Engineer: The target is a bacterial nucleotidyltransferase domain-containing protein: MKRIEDIDTGLKPQVIAAIRGVLLEYPEIESAILYGSRATGQWRRASDIDLTLTGKSLTYARLCEIDYELDELLLPWKIDLSILHQIKNPELVRRIEIDGVLLYEAHTKDETVTPSVSGNTS
The starting antibody Fv, numbered sequentially along its heavy (H:) and light (L:) chains, is: VH: EVQLQQSGAELVRAGSSVKMSCKASGYSFTNTLINWVKQRPGQGLEWIGYIIPASDVTKYNEKFKGKTTLTVDKSSSTAYMQLRSLTSEDSAVYFCARQDYRSVNEPKLYWGQGTTLTVSS VL: DIQMTQTTSSLSASLGDRVTISCRASQDILGSLNWYQQKPDGTVKLLIYYASNLRSGVPSRFSGSGSGTDYSLTISNLEQEDIATYFCQQGLRSPYTFGGGTKLEIK

Backbone model:
């Protein structure tokens, strides 16, 4: 999957960083995938930010919380937020697989400063 | 037309509690987030926290945990803030501000008129 | 917590002047900076969101700029109705902190 840094999304780096900062607060999120016109380079200035999240533990209730936290940024674009495995339209899922751009990926918790146990297992 | 109507001014004794209201109108209460903000003279504005009416999820500024409780009554489209163990430091104007789900790019953010609280000893 | 500082607490200017109000964050807020106007009667409204985006219905003489830790609100051609206190607020991370405010008065 392409990385956000390699694509002209029409979004400044600070906007991407602000979105990542919100997502970082939610350990249930494994990744976030940008899709739609901003992912294909066919964006207009007013284009929405189409974003879908991955993570086995994500629920609709949790998605709503994340959505409001993203809205607190007061970005000049609407964010259309979903959970990938809850999308029922198979054509949309295929378009995300083909055109999707990785915006965020959760880091592996590999810290050696304190005694550590294996990270989360599914 | 008024988007938020806050309850009237309060004069209460130190050590007691107060519950003030913020009634939303003209829009779906369940597609919103209600922020609360404190304004003391000379102290500026402080964010207290928010509540999401659809799920009753709250988030508090750590400074106000233990002092405040945010609740909603969906049937009356009213958000409430309770302050407990009142002191003179709680004397302030309190605002609610609703941030509605937007279908356009411009944010939908509206402030109430504020509720003045005076705590007497 | 991210601290927001408006070093000028009070400012006097003449009608027609260009006025600039500064706001500094204690760390990079990634453009997530809003400006609010509080009129003398206490009413508060959003003027500018995400550093530089003017809300509908706000006069075009208002503008916002800045990035990183340093932001400003500019009022060109100052008018009588601009008597107010102006607050910045960061929206990047809770608690969503405000600057101390800048009270604008007309000479």
């Amino acid at each position: 999957m392409k990385r956000i840094e390699d694509i002209d999304t029409g979004l400044k780096p600070q906007v991407i960083a602000a979105i990542r900062g919100v997502l970082l607060e939610y350990p249930e999120i494994e990744s976030a995938i940008l899709y739609g016109s901003r992912a294909t380079g066919q964006w207009r200035r007013a284009s929405d930010i189409d974003l879908t999240l991955t993570g086995k533990s994500l629920t609709y209730a949790r998605l709503c919380e994340i959505d409001y936290e993203l809205d607190e940024l007061l970005l000049p674009w609407k964010i259309d937020l979903s959970i990938l495995h809850q999308i029922k339209n198979p054509e949309l899922v295929r378009r995300i697989e083909i055109d999707g751009v990785l915006l965020y990926e959760a880091h592996t918790k590999d810290e050696t400063v304190t005694p550590s146990v294996s990270g989360n297992t599914s | 037309e008024v988007q938020l109507q806050q309850s009237g001014a309060e004069l209460v004794r130190a050590g007691s509690s107060v519950k003030m209201s913020c009634k939303a109108s003209g829009y779906s209460f369940t597609n919103t987030l209600i922020n609360w903000v404190k304004q003391r003279p000379g102290q500026g504005l402080e964010w207290i926290g928010y509540i999401i009416p659809a799920s009753d999820v709250t988030k508090y500024n750590e400074k106000f945990k233990g002092k405040t409780t945010l609740t909603v009554d969906k049937s009356s489209s009213t958000a409430y803030m309770q302050l407990r163990s009142l002191t003179s430091e709680d004397s302030a104007v309190y605002f609610c501000a609703r941030q509605d789900y937007r279908s356009v790019n411009e944010p939908k953010l509206y402030w109430g008129q504020g509720t003045t609280l005076t705590v007497s000893s | 917590d991210i601290q927001m500082t408006q070093t000028t607490s009070s400012l006097s200017a003449s009608l027609g002047d260009r006025v600039t109000i500064s706001c500094r964050a204690s760390q990079d807020i990634l453009g997530s900076l809003n400006w609010y106007q509080q009129k003398p009667d206490g009413t508060v409204k959003l003027l500018i969101y995400y550093a530089s985006n003017l809300r509908s219905g706000v006069p075009s003489r208002f503008s916002g700029s800045g990035s990183g830790t340093d932001y400003s609100l500019t009022i060109s051609n100052l008018e009588q109705e601009d008597i107010a206190t102006y607050f910045c607020q960061q929206g990047l991370r809770s608690p969503y902190t405000f600057g101390g405010g800048t009270k604008l008065e007309i000479k």

Analyst: Every structure and effect on binding here is computed, not measured.

Engineer: What does L:Asn53Tyr + L:Tyr96Gln do?

Analyst: Predicted binding is essentially unchanged, so the starting design remains the template, our best so far. In CDR-L2, tyrosine rests against the target's Pro76 just as asparagine does. In CDR-L3, L:Tyr96 hydrogen-bonds to target Glu69 and lies against Glu72, whereas glutamine hydrogen-bonds to Glu72, perhaps an even trade.

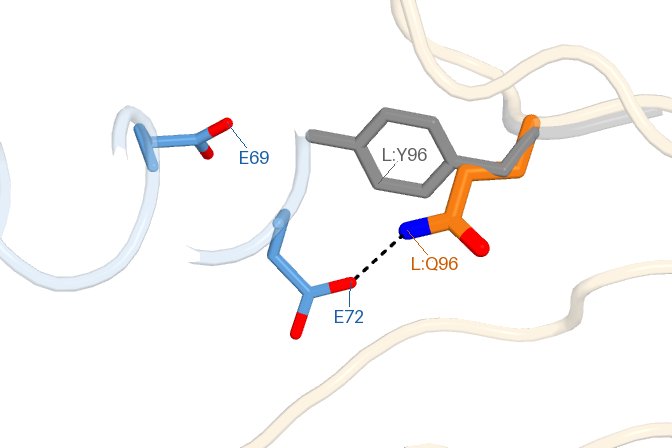
L:Tyr96Gln beside Glu69 and Glu72, with the old side chain gray, the new one orange and target residues blue. Each close-up shows one of several predicted models, with close polar atoms joined by dashes; the text follows the consensus of the predictions, so the two can differ.

Engineer: How about L:Leu30Tyr + L:Arg55Gln?

Analyst: The pair is predicted to diminish binding sharply. L:Leu30 in CDR-L1 covers the target's helical Ala17 and Ala18, while L:Arg55 has no lasting contact. A ring may fit poorly against those alanines, but the variant has no reliable placement, and either replacement could be responsible.

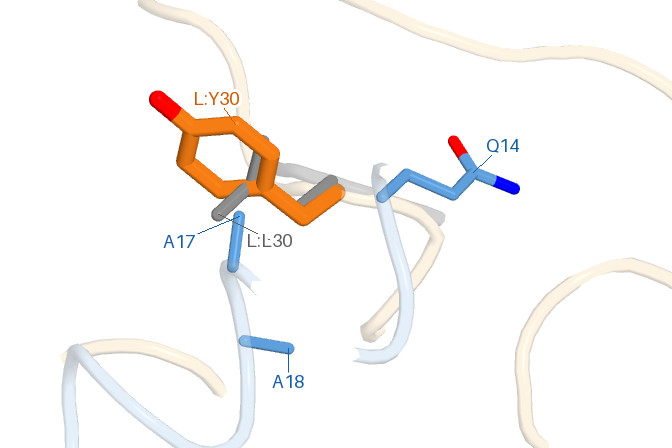
L:Leu30Tyr overlaid on the template's pose, near Gln14, Ala17 and Ala18.

Engineer: And H:Leu33Arg, in CDR-H1?

Analyst: It is predicted to destabilize the complex severely. The leucine lies against target Tyr68, and with arginine no dependable binding arrangement emerges. Acidic target residues are close, but the longer side chain may lack room to use them among its present neighbors.

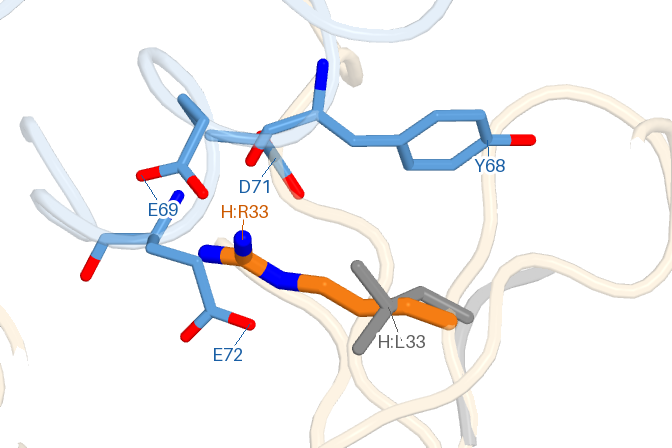
H:Leu33Arg superimposed on the template's pose, with Tyr68, Glu69, Asp71 and Glu72.

Engineer: What happens with H:Asn35Gly + L:Gly31Arg?

Analyst: Predicted binding is greatly diminished, and the antibody's position becomes uncertain. Glycine cannot supply the side-chain hydrogen bond from H:Asn35 to target Glu72. Arginine adds bulk where L:Gly31 only grazes target Gln14. Either could plausibly cause the loss.

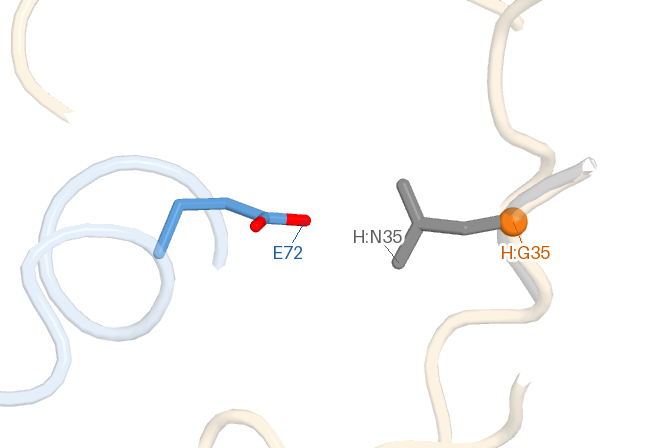
H:Asn35Gly placed on the template's pose, opposite Glu72.

Engineer: What about L:Tyr49Met + L:Tyr96Lys?

Analyst: These are predicted to destabilize the complex strongly. The framework residue L:Tyr49 spans the target's loop residues Leu74 and Pro76, but methionine retains only Leu74. Lysine forms a salt bridge with Glu69 while giving up the tyrosine's contact with Glu72. The antibody also shifts, breaking hydrogen bonds from H:Thr32 to Tyr68, H:Asn35 to Glu72 and H:Gln99 to Asp71. One new charge pair apparently cannot repay that disruption.

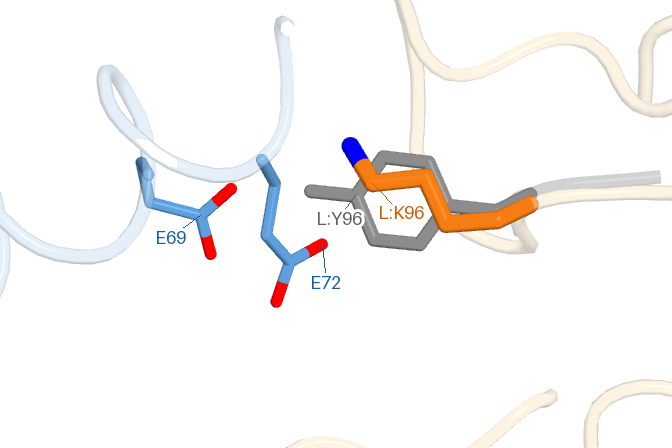
L:Tyr96Lys alongside Glu69 and Glu72.

Engineer: How does H:Gln99Arg, in CDR-H3, fare?

Analyst: It is predicted to boost binding, and becomes the template. Glutamine hydrogen-bonds to the side chain and backbone of target Asp71. Arginine lies along both Asp71 and Glu72 and forms salt bridges with each. Its reach and positive charge probably suit these adjacent carboxylates better than a neutral amide does.

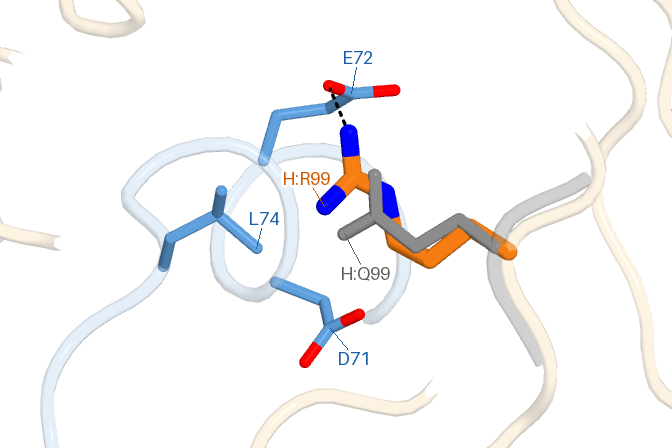
H:Gln99Arg with Asp71, Glu72 and Leu74.

Engineer: On that template, what does H:Asp100Ser + L:Gly31Val give?

Analyst: A large predicted drop in binding. H:Asp100 only brushes target Asp71, and serine makes no consistent contact. Valine settles against target Gln14, H:Arg99 gains a hydrogen bond to the Asp71 backbone, and L:Asn34 meets Leu74. These contacts don't explain the drop. The original aspartate or glycine might support its loop's shape.

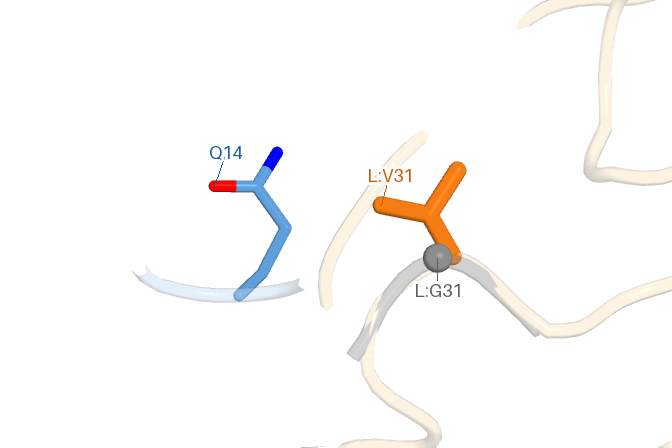
L:Gly31Val next to Gln14.

Engineer: And L:Asn34Tyr?

Analyst: This is predicted to diminish binding drastically. The asparagine, at the end of CDR-L1, sits just within reach of target Leu74. With tyrosine, the complex has no well-defined arrangement, suggesting too little space for a ring there.

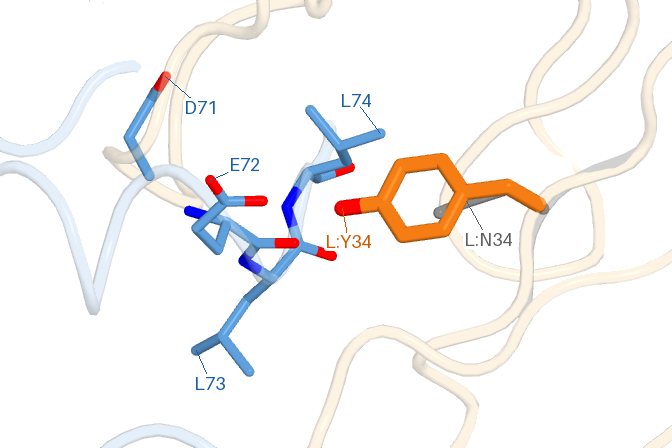
L:Asn34Tyr overlaid on the template's pose, near Asp71, Glu72, Leu73 and Leu74.

Engineer: What does H:Ile52Trp do in CDR-H2?

Analyst: It is predicted to destabilize the complex. Isoleucine rests on target Tyr68. Tryptophan keeps that contact and adds a hydrogen bond, and H:Tyr50 now leans on Tyr68 too. The contacts alone don't account for the setback, though the large indole may be awkward against this helix.

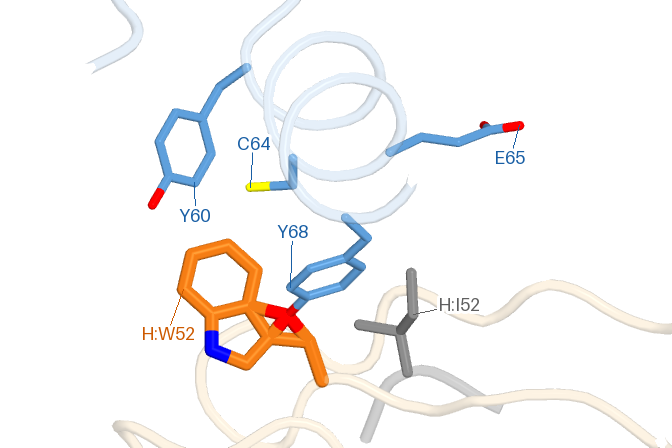
H:Ile52Trp amid Tyr60, Cys64, Glu65 and Tyr68.

Engineer: How about H:Thr32Ser?

Analyst: Predicted binding holds about level, and the template stays. In CDR-H1, the threonine's backbone hydrogen-bonds to target Tyr68, whereas serine only skims that residue. The bond seems to contribute little.

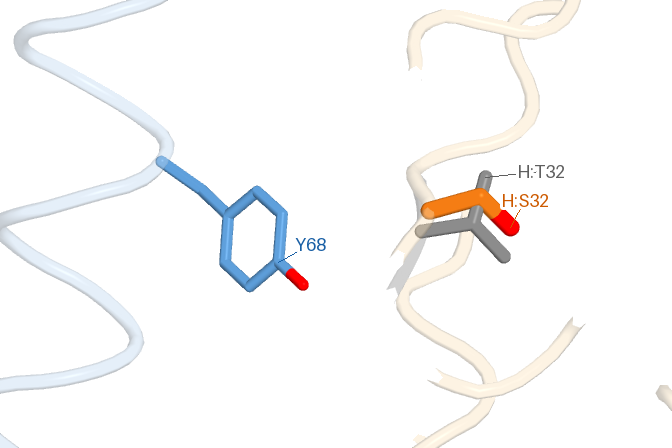
H:Thr32Ser near Tyr68.

Engineer: And L:Leu92Gln, in CDR-L3?

Analyst: That replacement is predicted to stabilize the complex and joins H:Gln99Arg in the template. Leucine simply lies against target Ala18. Glutamine preserves the contact and adds a hydrogen bond to the Ala18 backbone. Alanine's small side chain leaves its main chain accessible, which probably rewards an amide.

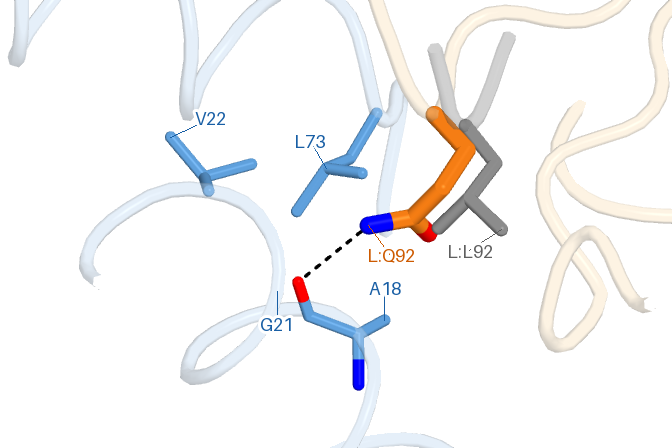
L:Leu92Gln with Ala18, Gly21, Val22 and Leu73.

Engineer: What comes of H:Asn31Gln + H:Tyr101Asp?

Analyst: There is no appreciable predicted change, so neither is kept. The backbone hydrogen bond from H:Asn31 to target Tyr68 gives way to a glancing contact. H:Tyr101 only grazes target Asp67, Ile79 and Asp80, and aspartate has no regular partner. Elsewhere, L:Arg93 gains a salt bridge to target Glu25. These changes may be minor or may cancel.

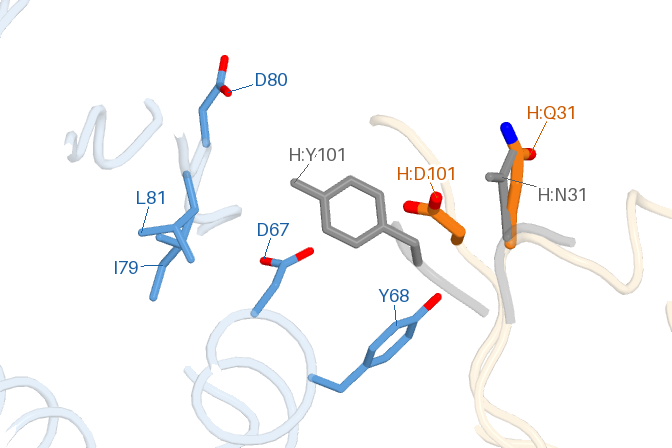
H:Asn31Gln + H:Tyr101Asp with Asp67, Tyr68, Ile79, Asp80 and Leu81.

Engineer: What about H:Ser55Asn + L:Gln92Leu?

Analyst: Together they are predicted to diminish binding. Asparagine in CDR-H2 makes faint contact with target Tyr60, Ala61 and Cys64, where serine has no stable partner. The restored leucine still touches Ala18 but cannot hydrogen-bond to its backbone. That is the likelier cause, given the earlier comparison at L:92 alone.

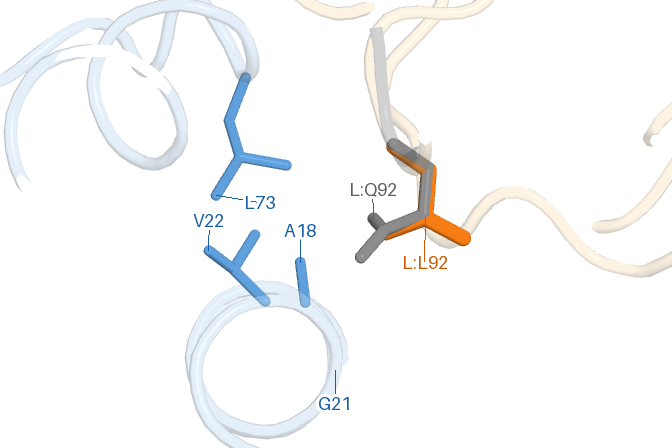
L:Gln92Leu facing Ala18, Gly21, Val22 and Leu73.

Engineer: How does H:Thr32Ile fare?

Analyst: It leaves predicted binding much the same and is not adopted. Like serine, isoleucine loses the backbone hydrogen bond and hardly reaches target Tyr68. This position appears to tolerate both a smaller polar side chain and a larger nonpolar one.

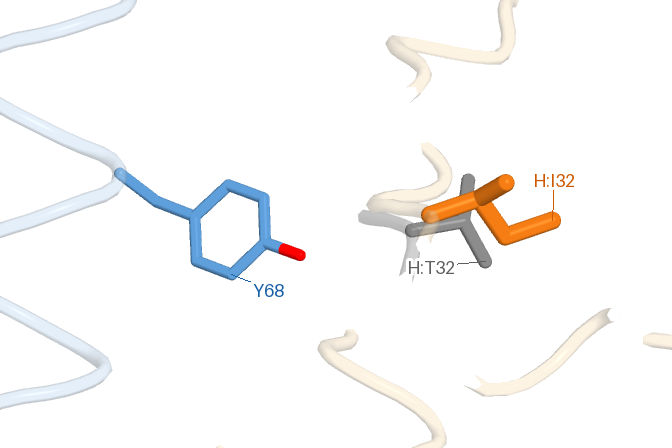
H:Thr32Ile beside Tyr68.

Engineer: And H:Ser55His + L:Tyr96His?

Analyst: The complex is predicted to be about as stable, so the template stands. Unlike the serine, H:His55 lies against target Tyr60 and Cys64. L:His96 keeps the tyrosine's hydrogen bond to Glu69 and contact with Glu72, and adds Tyr68. H:Tyr50 moves from Glu69 to Tyr68, while H:Asn35 gains a hydrogen bond to Tyr68 and H:Thr32 loses one. The gains and losses seem to balance.

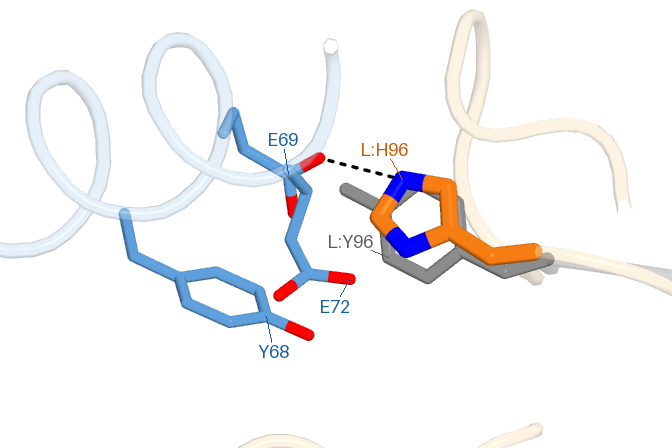
L:Tyr96His with Tyr68, Glu69 and Glu72.

Engineer: What does H:Leu33Arg + H:Tyr50Ala give?

Analyst: This pair is predicted to boost binding, and both enter the template. Arginine keeps the leucine's contact with target Tyr68 and forms salt bridges to Asp67 and Asp71. Alanine in CDR-H2 gives up the tyrosine's hydrogen bond and contact with Glu69 and touches Tyr68 instead. H:Asn35 now rests on and hydrogen-bonds to Tyr68, and H:Ile52 reaches Cys64, although H:Thr32 and L:Tyr96 lose their bonds to Tyr68 and Glu69, respectively.

H:Leu33Arg alone is strongly unfavorable in the earlier prediction, so removing the neighboring ring may make room for it. That remains an inference, since H:Tyr50Ala is never seen alone and this template also carries H:Arg99 and L:Gln92.

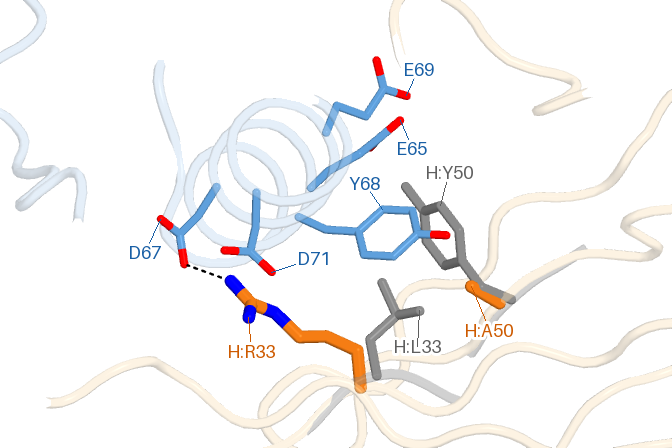
H:Leu33Arg + H:Tyr50Ala along Glu65, Asp67, Tyr68, Glu69 and Asp71.

Engineer: What about H:Arg102Gln + L:Tyr50His?

Analyst: They are predicted to destabilize the complex. H:Arg102 in CDR-H3 forms a salt bridge with target Asp71, hydrogen-bonds to the Leu75 backbone and lies against Lys78, and glutamine sustains none of this. L:Tyr50 in CDR-L2 hydrogen-bonds to target Gln14 and covers Val15, Leu75 and Pro76, while the smaller histidine keeps only Leu75. H:Val57 gains Cys64, but H:Arg99 packs less closely at Glu72 and H:Asn105 loses its hold on Ala46 and Pro76. Both replacements shed contacts, so their shares cannot be separated.

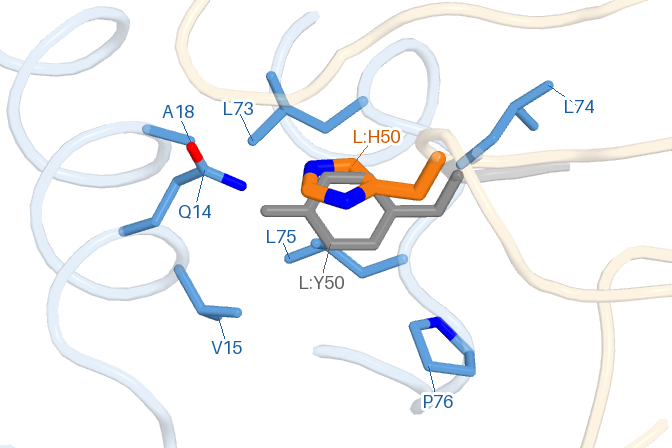
L:Tyr50His among Gln14, Val15, Ala18, Leu73, Leu74, Leu75 and Pro76.

Engineer: Which design is best overall?

Analyst: The one with H:Leu33Arg + H:Tyr50Ala + H:Gln99Arg + L:Leu92Gln. It is predicted to bind far better than the start, with a confidently modelled interface.
Its sequence is: VH: EVQLQQSGAELVRAGSSVKMSCKASGYSFTNTRINWVKQRPGQGLEWIGAIIPASDVTKYNEKFKGKTTLTVDKSSSTAYMQLRSLTSEDSAVYFCARRDYRSVNEPKLYWGQGTTLTVSS VL: DIQMTQTTSSLSASLGDRVTISCRASQDILGSLNWYQQKPDGTVKLLIYYASNLRSGVPSRFSGSGSGTDYSLTISNLEQEDIATYFCQQGQRSPYTFGGGTKLEIK

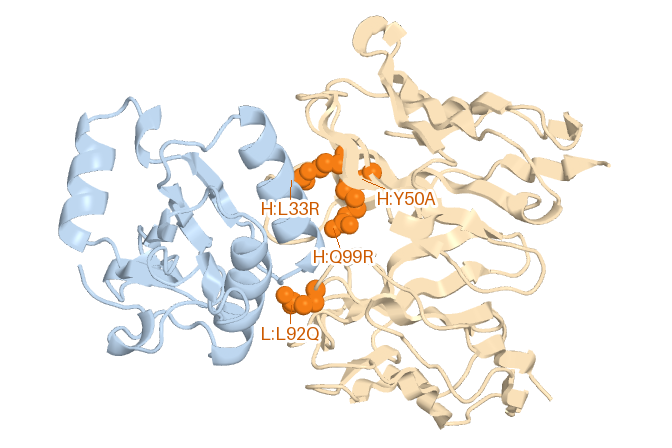
The whole final complex, with the target pale blue, the binder pale orange and side chains that differ from the start as orange spheres.

Engineer: So what does this target want from a binder?

Analyst: The predictions favor long, positive side chains along its acidic helix. H:Arg33 pairs with Asp67 and Asp71, H:Arg99 with Asp71 and Glu72, H:Arg102 with Asp71, and H:Lys59 with Glu65 and Glu69. Around target Tyr68, they favor compact residues: H:Ala50, H:Ile52 and H:Asn35, whose amide hydrogen-bonds to both Tyr68 and Glu72.

On the target loop from Leu74 to Lys78, the favored design lays the rings of L:Tyr49, L:Tyr50 and H:Pro107 over the nonpolar side chains, while H:Arg102 and H:Asn105 bond to the backbone. Near target Ala18, it keeps L:Leu30 for nonpolar contact and uses an amide at L:92. H:32 is tolerant, and L:96 accepts glutamine or histidine in the pairs tried.

The predictions disfavor large rings at L:34 and H:52, and arginine at H:33 in the starting surroundings. Paired replacements also suggest caution about enlarging L:Gly31 or trimming the light-chain tyrosines that cover the loop. Added contacts or charges appear to help only where the surrounding residues can accommodate them.